# Nanobody substitutions against a MafI family immunity protein

The target is a MafI family immunity protein from Actinomycetes, possibly just one domain of it. The site lies mainly on helices, near the start of the chain and in a later stretch.

Target sequence: MDSRQLHAAVLSLLAESPVTRDEVRADVQELVAAGEVELAFDTMCSWIFDDQLEIEHDHHVRLVALGEALGDTTSAPRLSELVRNHV

Starting nanobody (VHH): QVQLQESGGGLVQAGGSLRLSCAVSGITISDYLMYWYRQAPGKQRELVAIIFNEVNLWYADSAKGRFTISRDNTKNTVYLQMDNLKPEDTAVYYCNAVLVADNYWGQGTQVTVSS

Here is the predicted structure of the unmutated complex.
């Protein structure tokens, strides 16, 4: 599996995410740099959940899509309660 | 100097097919996350498909089983094959290339599906 695009996906979703604390962003970035892309994804989603950060619907869809590509079907779906609903 | 140019849109009867192309210059698409979005009049833009690489693809529920995203890295082009089109697929379709802080959009191509 060519993981470069999956690394880029984690970093892009982090950059667009409501996770703004520098130390958290650095931790995720370091995990990606170490080749721990699945752990980086889990860590990013866990911070969104633990801090109860609201996310846009489109952002959540991209998190779910990346999780599916990484074989992690639990980290992003649990964030559905944090999705801003627009009608 | 980065350009994403969509083409292949048009008017098609329901049940028909279209193939959209996104020709890219100024960046190498294999380094970027490539997305197809669409936006119908009066609606929010929605994500349709993602290509992470040739084996990791994603589709919105509205597109599954009908749309296929692909790319040709030698032509630096991303495609969206759209089959069994429905009137609700009527929208402007946008190609989007993302790498961390880089976020590039095409101008869009209109797809109109008549009943």
């Amino acid at each position: 599996m060519d993981s470069r695009q999956l690394h880029a996906a984690v970093l892009s979703l982090l950059a667009e995410s409501p996770v703004t604390r520098d130390e958290v962003r650095a931790d995720v970035q370091e995990l990606v740099a170490a080749g721990e892309v699945e752990l980086a994804f889990d860590t990013m989603c866990s911070w969104i959940f633990d801090d109860q950060l609201e996310i846009e619907h489109d952002h959540h869809v991209r998190l779910v899509a990346l999780g599916e590509a990484l074989g992690d079907t639990t980290s992003a779906p649990r964030l559905s309660e944090l999705v801003r609903n627009h009608v | 100097q980065v350009q994403l140019q969509e083409s292949g849109g048009g008017l098609v009867q329901a049940g028909g097919s279209l193939r959209l192309s996104c020709a890219v210059s100024g960046i190498t698409i294999s380094d970027y996350l490539m997305y197809w979005y669409r936006q119908a009049p009066g609606k929010q833009r929605e994500l349709v498909a993602i290509i992470f690489n040739e084996v990791n693809l994603w589709y919105a529920d509205s597109a599954k089983g009908r749309f296929t995203i692909s790319r040709d890295n030698t032509k630096n082009t991303v495609y969206l094959q759209m089959d069994n089109l429905k009137p609700e697929d009527t929208a402007v379709y946008y190609c989007n290339a993302v790498l961390v802080a880089d976020n590039y959009w095409g101008q869009g191509t209109q797809v109109t599906v008549s009943s």

Numbering is sequential along each chain, with no antibody scheme applied. Every structure and outcome here is computed rather than measured. Each round alters the best design so far and is compared with it.

## Round 1: N53D

Q: How would N53D change the interaction with the target?

A: It likely wouldn't change the predicted strength. In CDR2, Asn53 hydrogen-bonds to the backbone of target Asp2, whereas aspartate bonds to target Ser3. One polar contact replaces another, and the starting design stays.

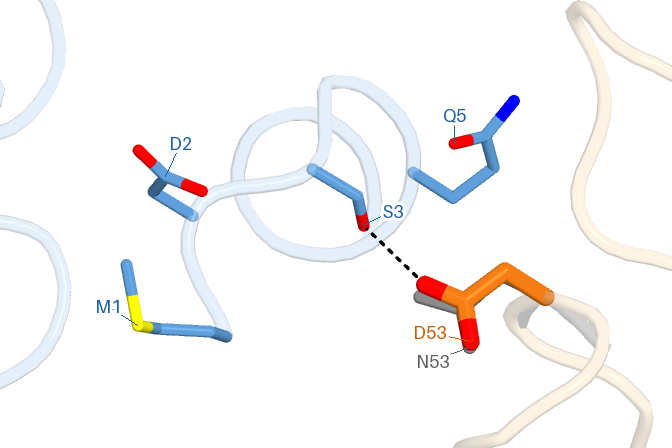
N53D near target Asp2 and Ser3, with the old side chain gray, the new one orange and target residues blue. Here and below, any dashes link polar atoms that lie close in one sampled model; the text follows the consensus of the predictions, so the two can differ.

## Round 2: N56L and L99N

Q: What's the verdict on N56L with L99N?

A: Unfavourable, with weaker predicted binding. Asn56 in CDR2 rests against target Ala69, while Leu99 in CDR3 grazes target Ala8 and Ser12. The variant has no reliable placement, and neither substitution can be blamed alone. Both are dropped.

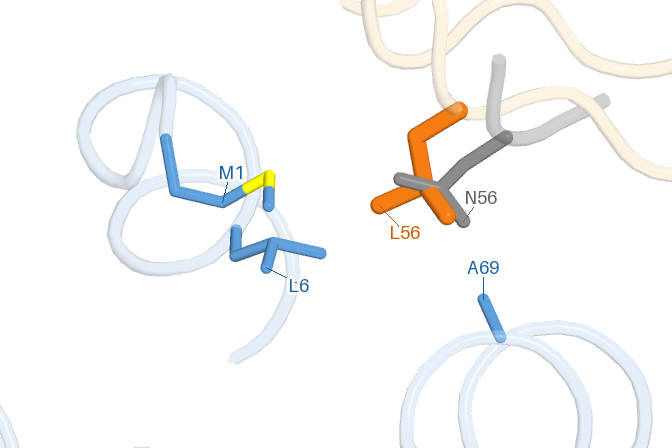
N56L near target Met1, Leu6 and Ala69.

## Round 3: V98K

Q: Is V98K worth synthesizing if my goal is tighter binding?

A: Yes, predicted binding is far better. Val98 in CDR3 only brushes target Ser12 and Glu16. Lysine packs against target Arg62, and framework Tyr37 gains contact with target Asp58. The added packing may outweigh the repulsion between two positive side chains. V98K is carried forward.

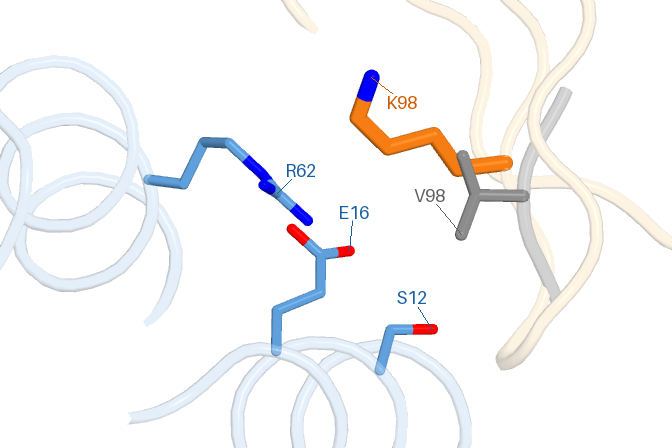
V98K among target Ser12, Glu16 and Arg62.

## Round 4: Y35E

Q: Could you advise me whether Y35E weakens or strengthens the binder's grip?

A: It greatly weakens the predicted grip. Tyr35 in CDR1 lies against target Arg62. Glutamate could in principle pair with arginine, but no dependable pose emerges, suggesting that the ring's broad surface matters more than an opposite charge. Tyr35 stays.

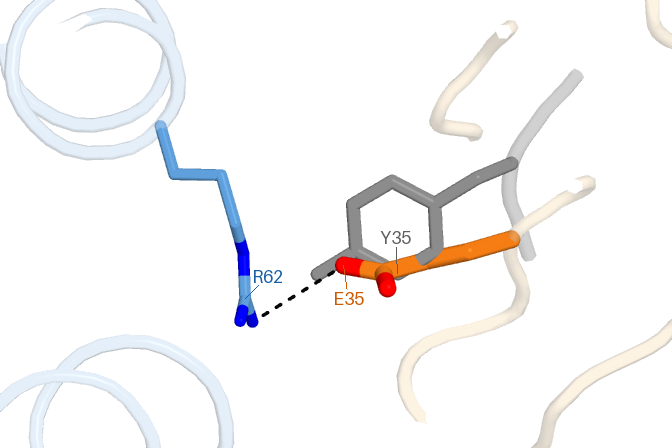
Y35E beside target Arg62.

## Round 5: K98D

Q: Is K98D a neutral change for binding?

A: No, it is predicted to be detrimental. Aspartate replaces lysine's packing on target Arg62 with a salt bridge and hydrogen-bonds to target Ser12. Framework Arg45 also gains a salt bridge to target Asp58. However, Asp98 sits near the negative target Glu16, and that repulsion or the lost packing may outweigh the gains. Lys98 stays.

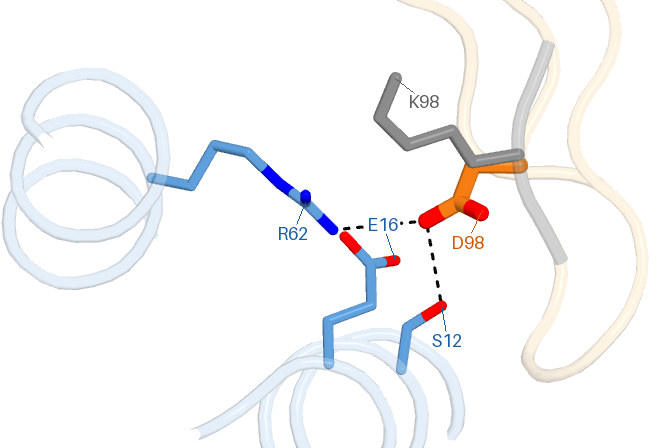
K98D among target Ser12, Glu16 and Arg62.

## Round 6: N56G

Q: How would N56G change the interaction?

A: It would weaken it sharply, by prediction. Asn56 now packs against target Leu6 and Ala69, and the glycine variant cannot be placed with confidence. Removing the side chain probably costs that packing and may loosen CDR2. Asn56 is kept.

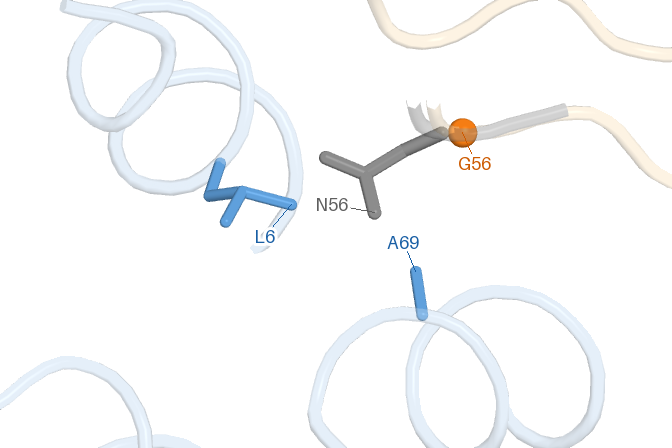
N56G near target Leu6 and Ala69.

## Round 7: F52R

Q: What's the verdict on F52R?

A: Unfavourable, with much weaker predicted binding. Phe52 in CDR2 nestles among target Leu6, Ala9, Ala65, Leu66 and Ala69, spanning both helical stretches. Arginine yields no trustworthy pose, plausibly because this nonpolar patch offers nothing to compensate for burying a charge. Phe52 stays.

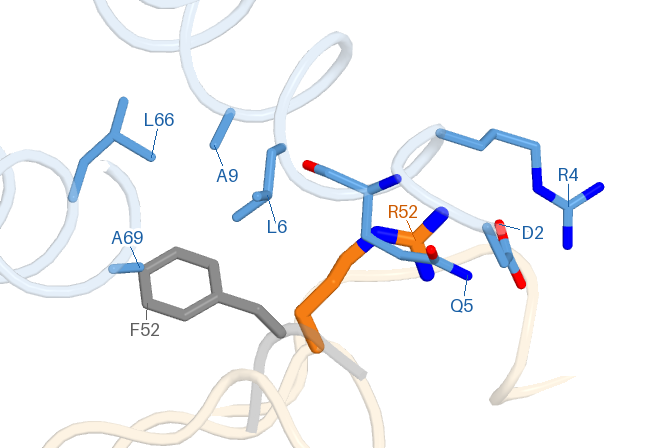
F52R laid onto the earlier pose, near target Leu6, Ala9, Leu66 and Ala69.

## Round 8: L33K

Q: Is L33K worth synthesizing for tighter binding?

A: No, it is expected to bind far worse. Leu33 in CDR1 packs against target Gln5 and Ala9, whereas lysine leaves the docking uncertain. A long, charged side chain may fit poorly so close to the helix. L33K is discarded.

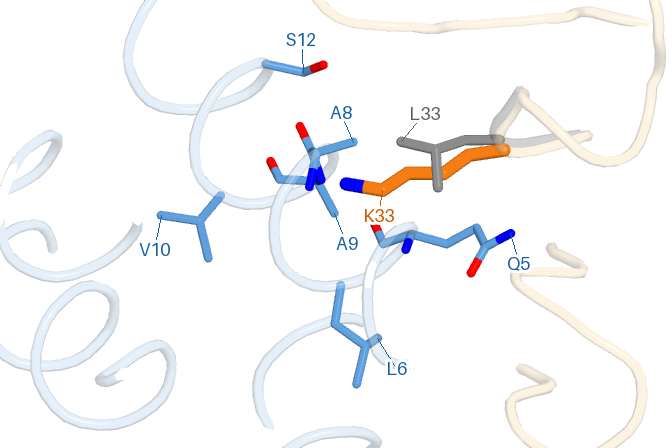
L33K laid onto the earlier pose, near target Gln5 and Ala9.

## Round 9: I50M and K98D

Q: Do I50M and K98D together weaken or strengthen the grip?

A: They weaken the predicted grip severely. Ile50 in CDR2 hardly meets target Ala65, Lys98 packs against target Arg62, and replacing both leaves no credible pose. K98D alone costs less, so methionine probably adds harm, at least in this combination. Neither is kept.

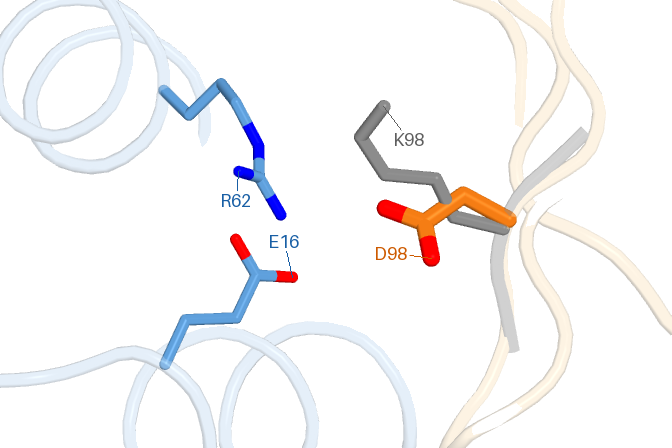
K98D laid onto the earlier pose, near target Glu16 and Arg62.

## Round 10: S30E and I50F

Q: Is S30E with I50F neutral for binding?

A: No, the pair is predicted to be highly detrimental. Ser30 in CDR1 makes backbone hydrogen bonds with target Arg4 and Gln5, while Ile50 skims target Ala65. Both replacements are bulkier and might crowd their surroundings, but the pose is unresolved and their effects cannot be separated. Both are dropped.

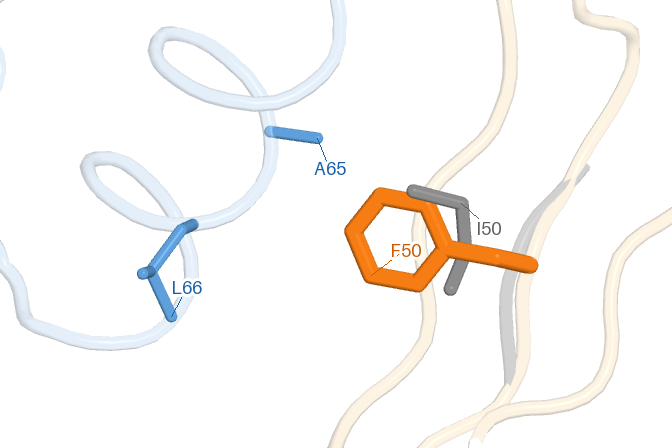
I50F laid onto the earlier pose, near target Ala65 and Leu66.

## Round 11: K98F

Q: How would K98F change the interaction?

A: It would greatly weaken the modelled binding. Phenylalanine packs against target Ser12, Leu13 and Glu16 as well as lysine's partner, Arg62. Framework Gln44 and Arg45 gain contacts with target His57, and Arg45 pairs with target Asp58. Yet binder Tyr37 loses its hydrogen bond and packing with Asp58, and binder Leu33 leaves target Gln5. The rigid ring may shift the binder unfavourably. Lys98 stays.

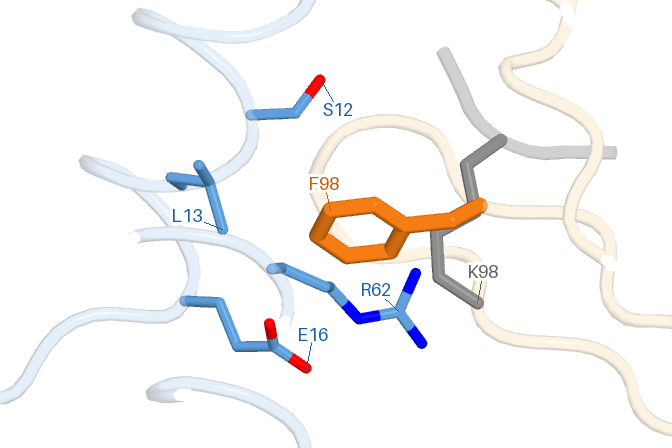
K98F among target Ser12, Leu13, Glu16 and Arg62.

## Round 12: K98H

Q: What's the verdict on K98H?

A: Unfavourable, with far weaker predicted binding. Histidine trades lysine's packing for hydrogen bonds to target Glu16 and Arg62, and binder Trp58 gains contact with target Glu68. These contacts do not explain the loss, though all the variants here are consistent with a preference for lysine's long, flexible chain. Lys98 remains.

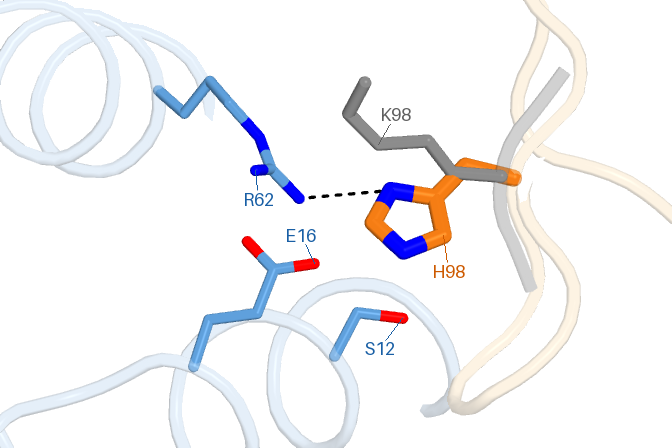
K98H among target Ser12, Glu16 and Arg62.

## Round 13: L33A

Q: Is L33A worth synthesizing for tighter binding?

A: Yes, it is predicted to bind better. Leucine packs against target Gln5 and Ala9, while alanine only just reaches Gln5, so the contacts alone do not explain the gain. Given the lysine result, a small side chain may let the binder settle more comfortably against the helix. L33A is carried forward.

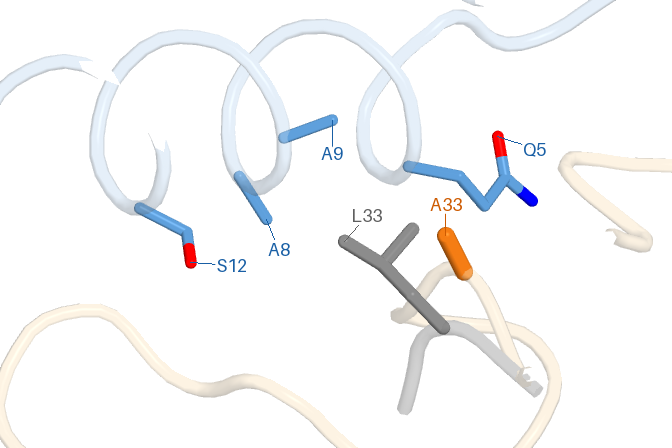
L33A facing target Gln5, Ala8 and Ala9.

## Round 14: W58V

Q: Does W58V weaken or strengthen the grip?

A: It weakens the predicted grip substantially. Trp58 in CDR2 covers target Val61 and Ala65. With valine, the binder adopts a different pose in which this residue meets target Asp42. The large ring probably helps hold the original orientation, and it stays.

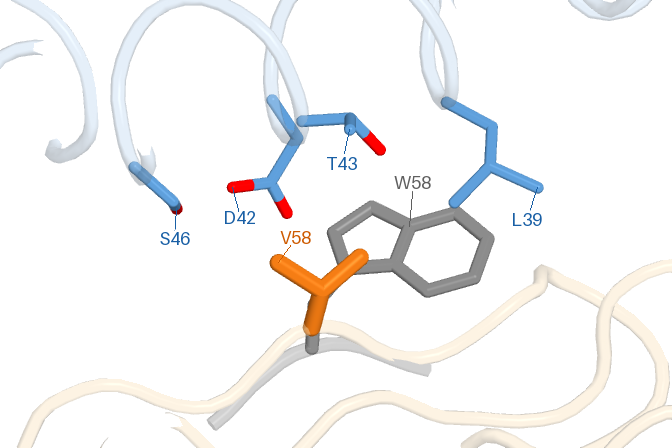
W58V with the old binder laid onto the new pose, near target Leu39, Asp42 and Thr43.

## Round 15: L99V and V100F

Q: Is L99V with V100F neutral for binding?

A: No, the pair is predicted to be beneficial. In CDR3, Val99 grazes target Ser12 just as leucine does. Val100 packs on target Leu11, while phenylalanine reaches target Ala8 too and makes a backbone hydrogen bond with Ser12. Binder Tyr32 also gains packing on Ala8, and binder Asn103 a hydrogen bond to target Glu16. Fuller coverage of the helix may explain the gain, though neither substitution is isolated. Both are carried forward.

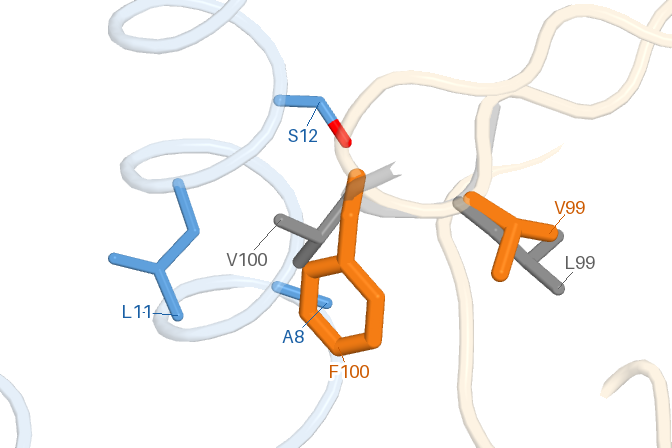
V100F and L99V near target Ala8, Leu11 and Ser12.

## Round 16: N56H and F100V

Q: How would N56H with F100V change the interaction?

A: Predicted binding would stay about the same. Histidine keeps asparagine's contact with target Ala69. Valine gives up phenylalanine's packing and backbone hydrogen bond, only brushing target Leu11, Ser12 and Ala15. Either both changes are mild or they offset each other, so Phe100 is not shown to be essential. The best design so far stands.

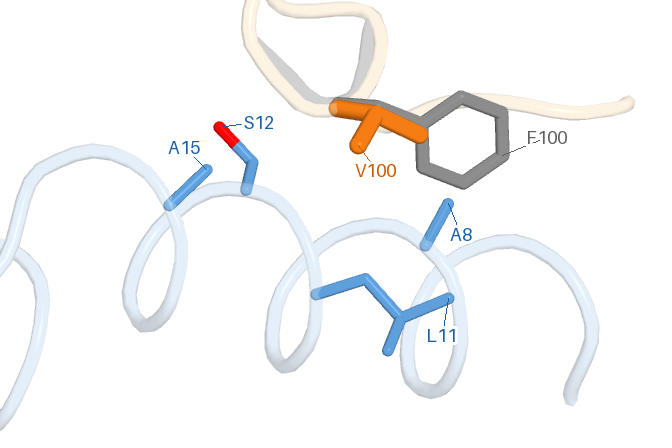
F100V near target Ala8, Leu11, Ser12 and Ala15.

## Round 17: I50L

Q: What's the verdict on I50L?

A: Unfavourable, with a large predicted loss. Ile50 scarcely touches target Ala65, yet its isomer leucine gives no convincing pose. Direct contact cannot explain this. Isoleucine's branching near the backbone may support the binding face, which would also fit the losses in variants carrying methionine or phenylalanine here. Ile50 stays.

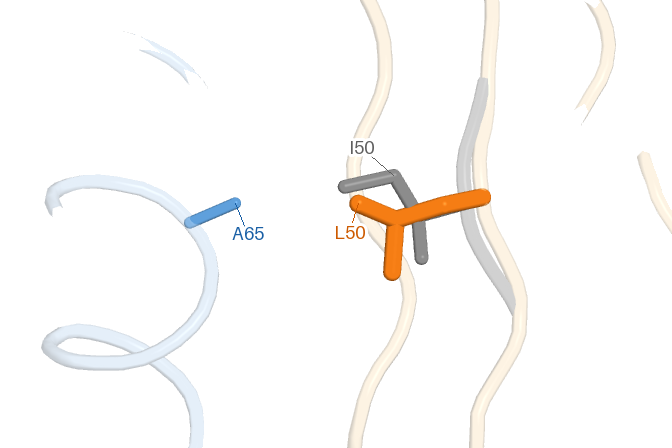
I50L laid onto the earlier pose, near target Ala65.

## Round 18: Y32K

Q: Is Y32K worth synthesizing for tighter binding?

A: No, it is expected to bind much worse. Tyr32 in CDR1 rests on target Ala8, and the lysine variant has no well-defined placement. Alanine's methyl group probably suits a flat ring better than a flexible, charged chain. Tyr32 is kept.

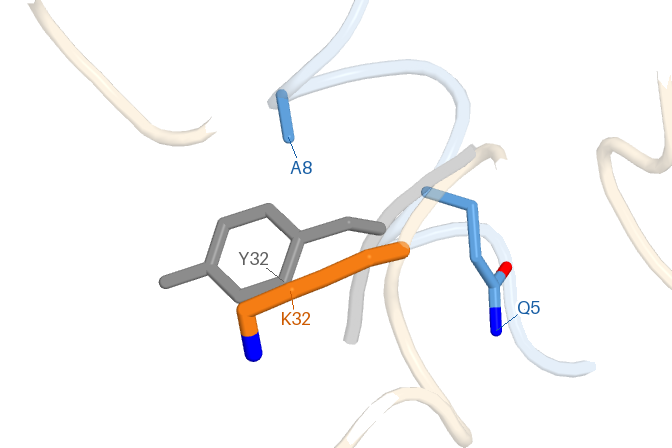
Y32K laid onto the earlier pose, near target Gln5 and Ala8.

## Round 19: S30A and D31H

Q: Do S30A and D31H together weaken or strengthen the grip?

A: They greatly weaken the predicted grip. In CDR1, Ala30 keeps serine's backbone hydrogen bond with target Gln5. His31 replaces aspartate's salt bridge to target Arg4 with a hydrogen bond and packing, and binder Asn103 loses its bond to target Glu16. The missing charge pair is a plausible cause, but it is not tested alone. Both are dropped.

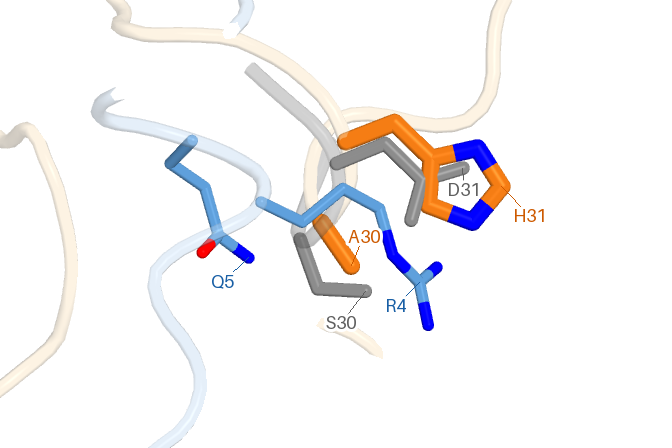
D31H and S30A near target Arg4 and Gln5.

## The best design overall

The best design comes from round 15 and carries L33A, V98K, L99V and V100F. It has a confidently modelled interface and is predicted to bind far better than the start.

Final sequence: QVQLQESGGGLVQAGGSLRLSCAVSGITISDYAMYWYRQAPGKQRELVAIIFNEVNLWYADSAKGRFTISRDNTKNTVYLQMDNLKPEDTAVYYCNAKVFADNYWGQGTQVTVSS

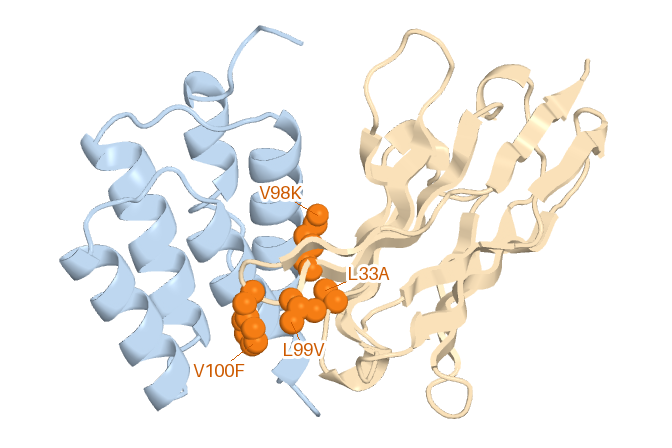
The whole final complex, with the target pale blue, the binder pale orange and side chains that differ from the start as orange spheres.

## What this target wants from a binder

The predictions favor aromatic side chains lying against the helices: binder Phe52 in the nonpolar patch around target Leu6 and Leu66, Trp58 over target Val61 and Ala65, Tyr35 against target Arg62, and Tyr32 on target Ala8. They also favor lysine at binder position 98, a small residue at 33, isoleucine at 50 and more than glycine at 56. Val99 with Phe100, and Ser30 with the Asp31 that pairs with target Arg4, are supported only as pairs.

The predictions argue against replacing those four aromatics with charged or small residues, lysine at 33, rings at 98, and even a conservative swap at 50. An added salt bridge or extra contacts need not improve predicted binding, and a residue that hardly meets the target can still matter greatly.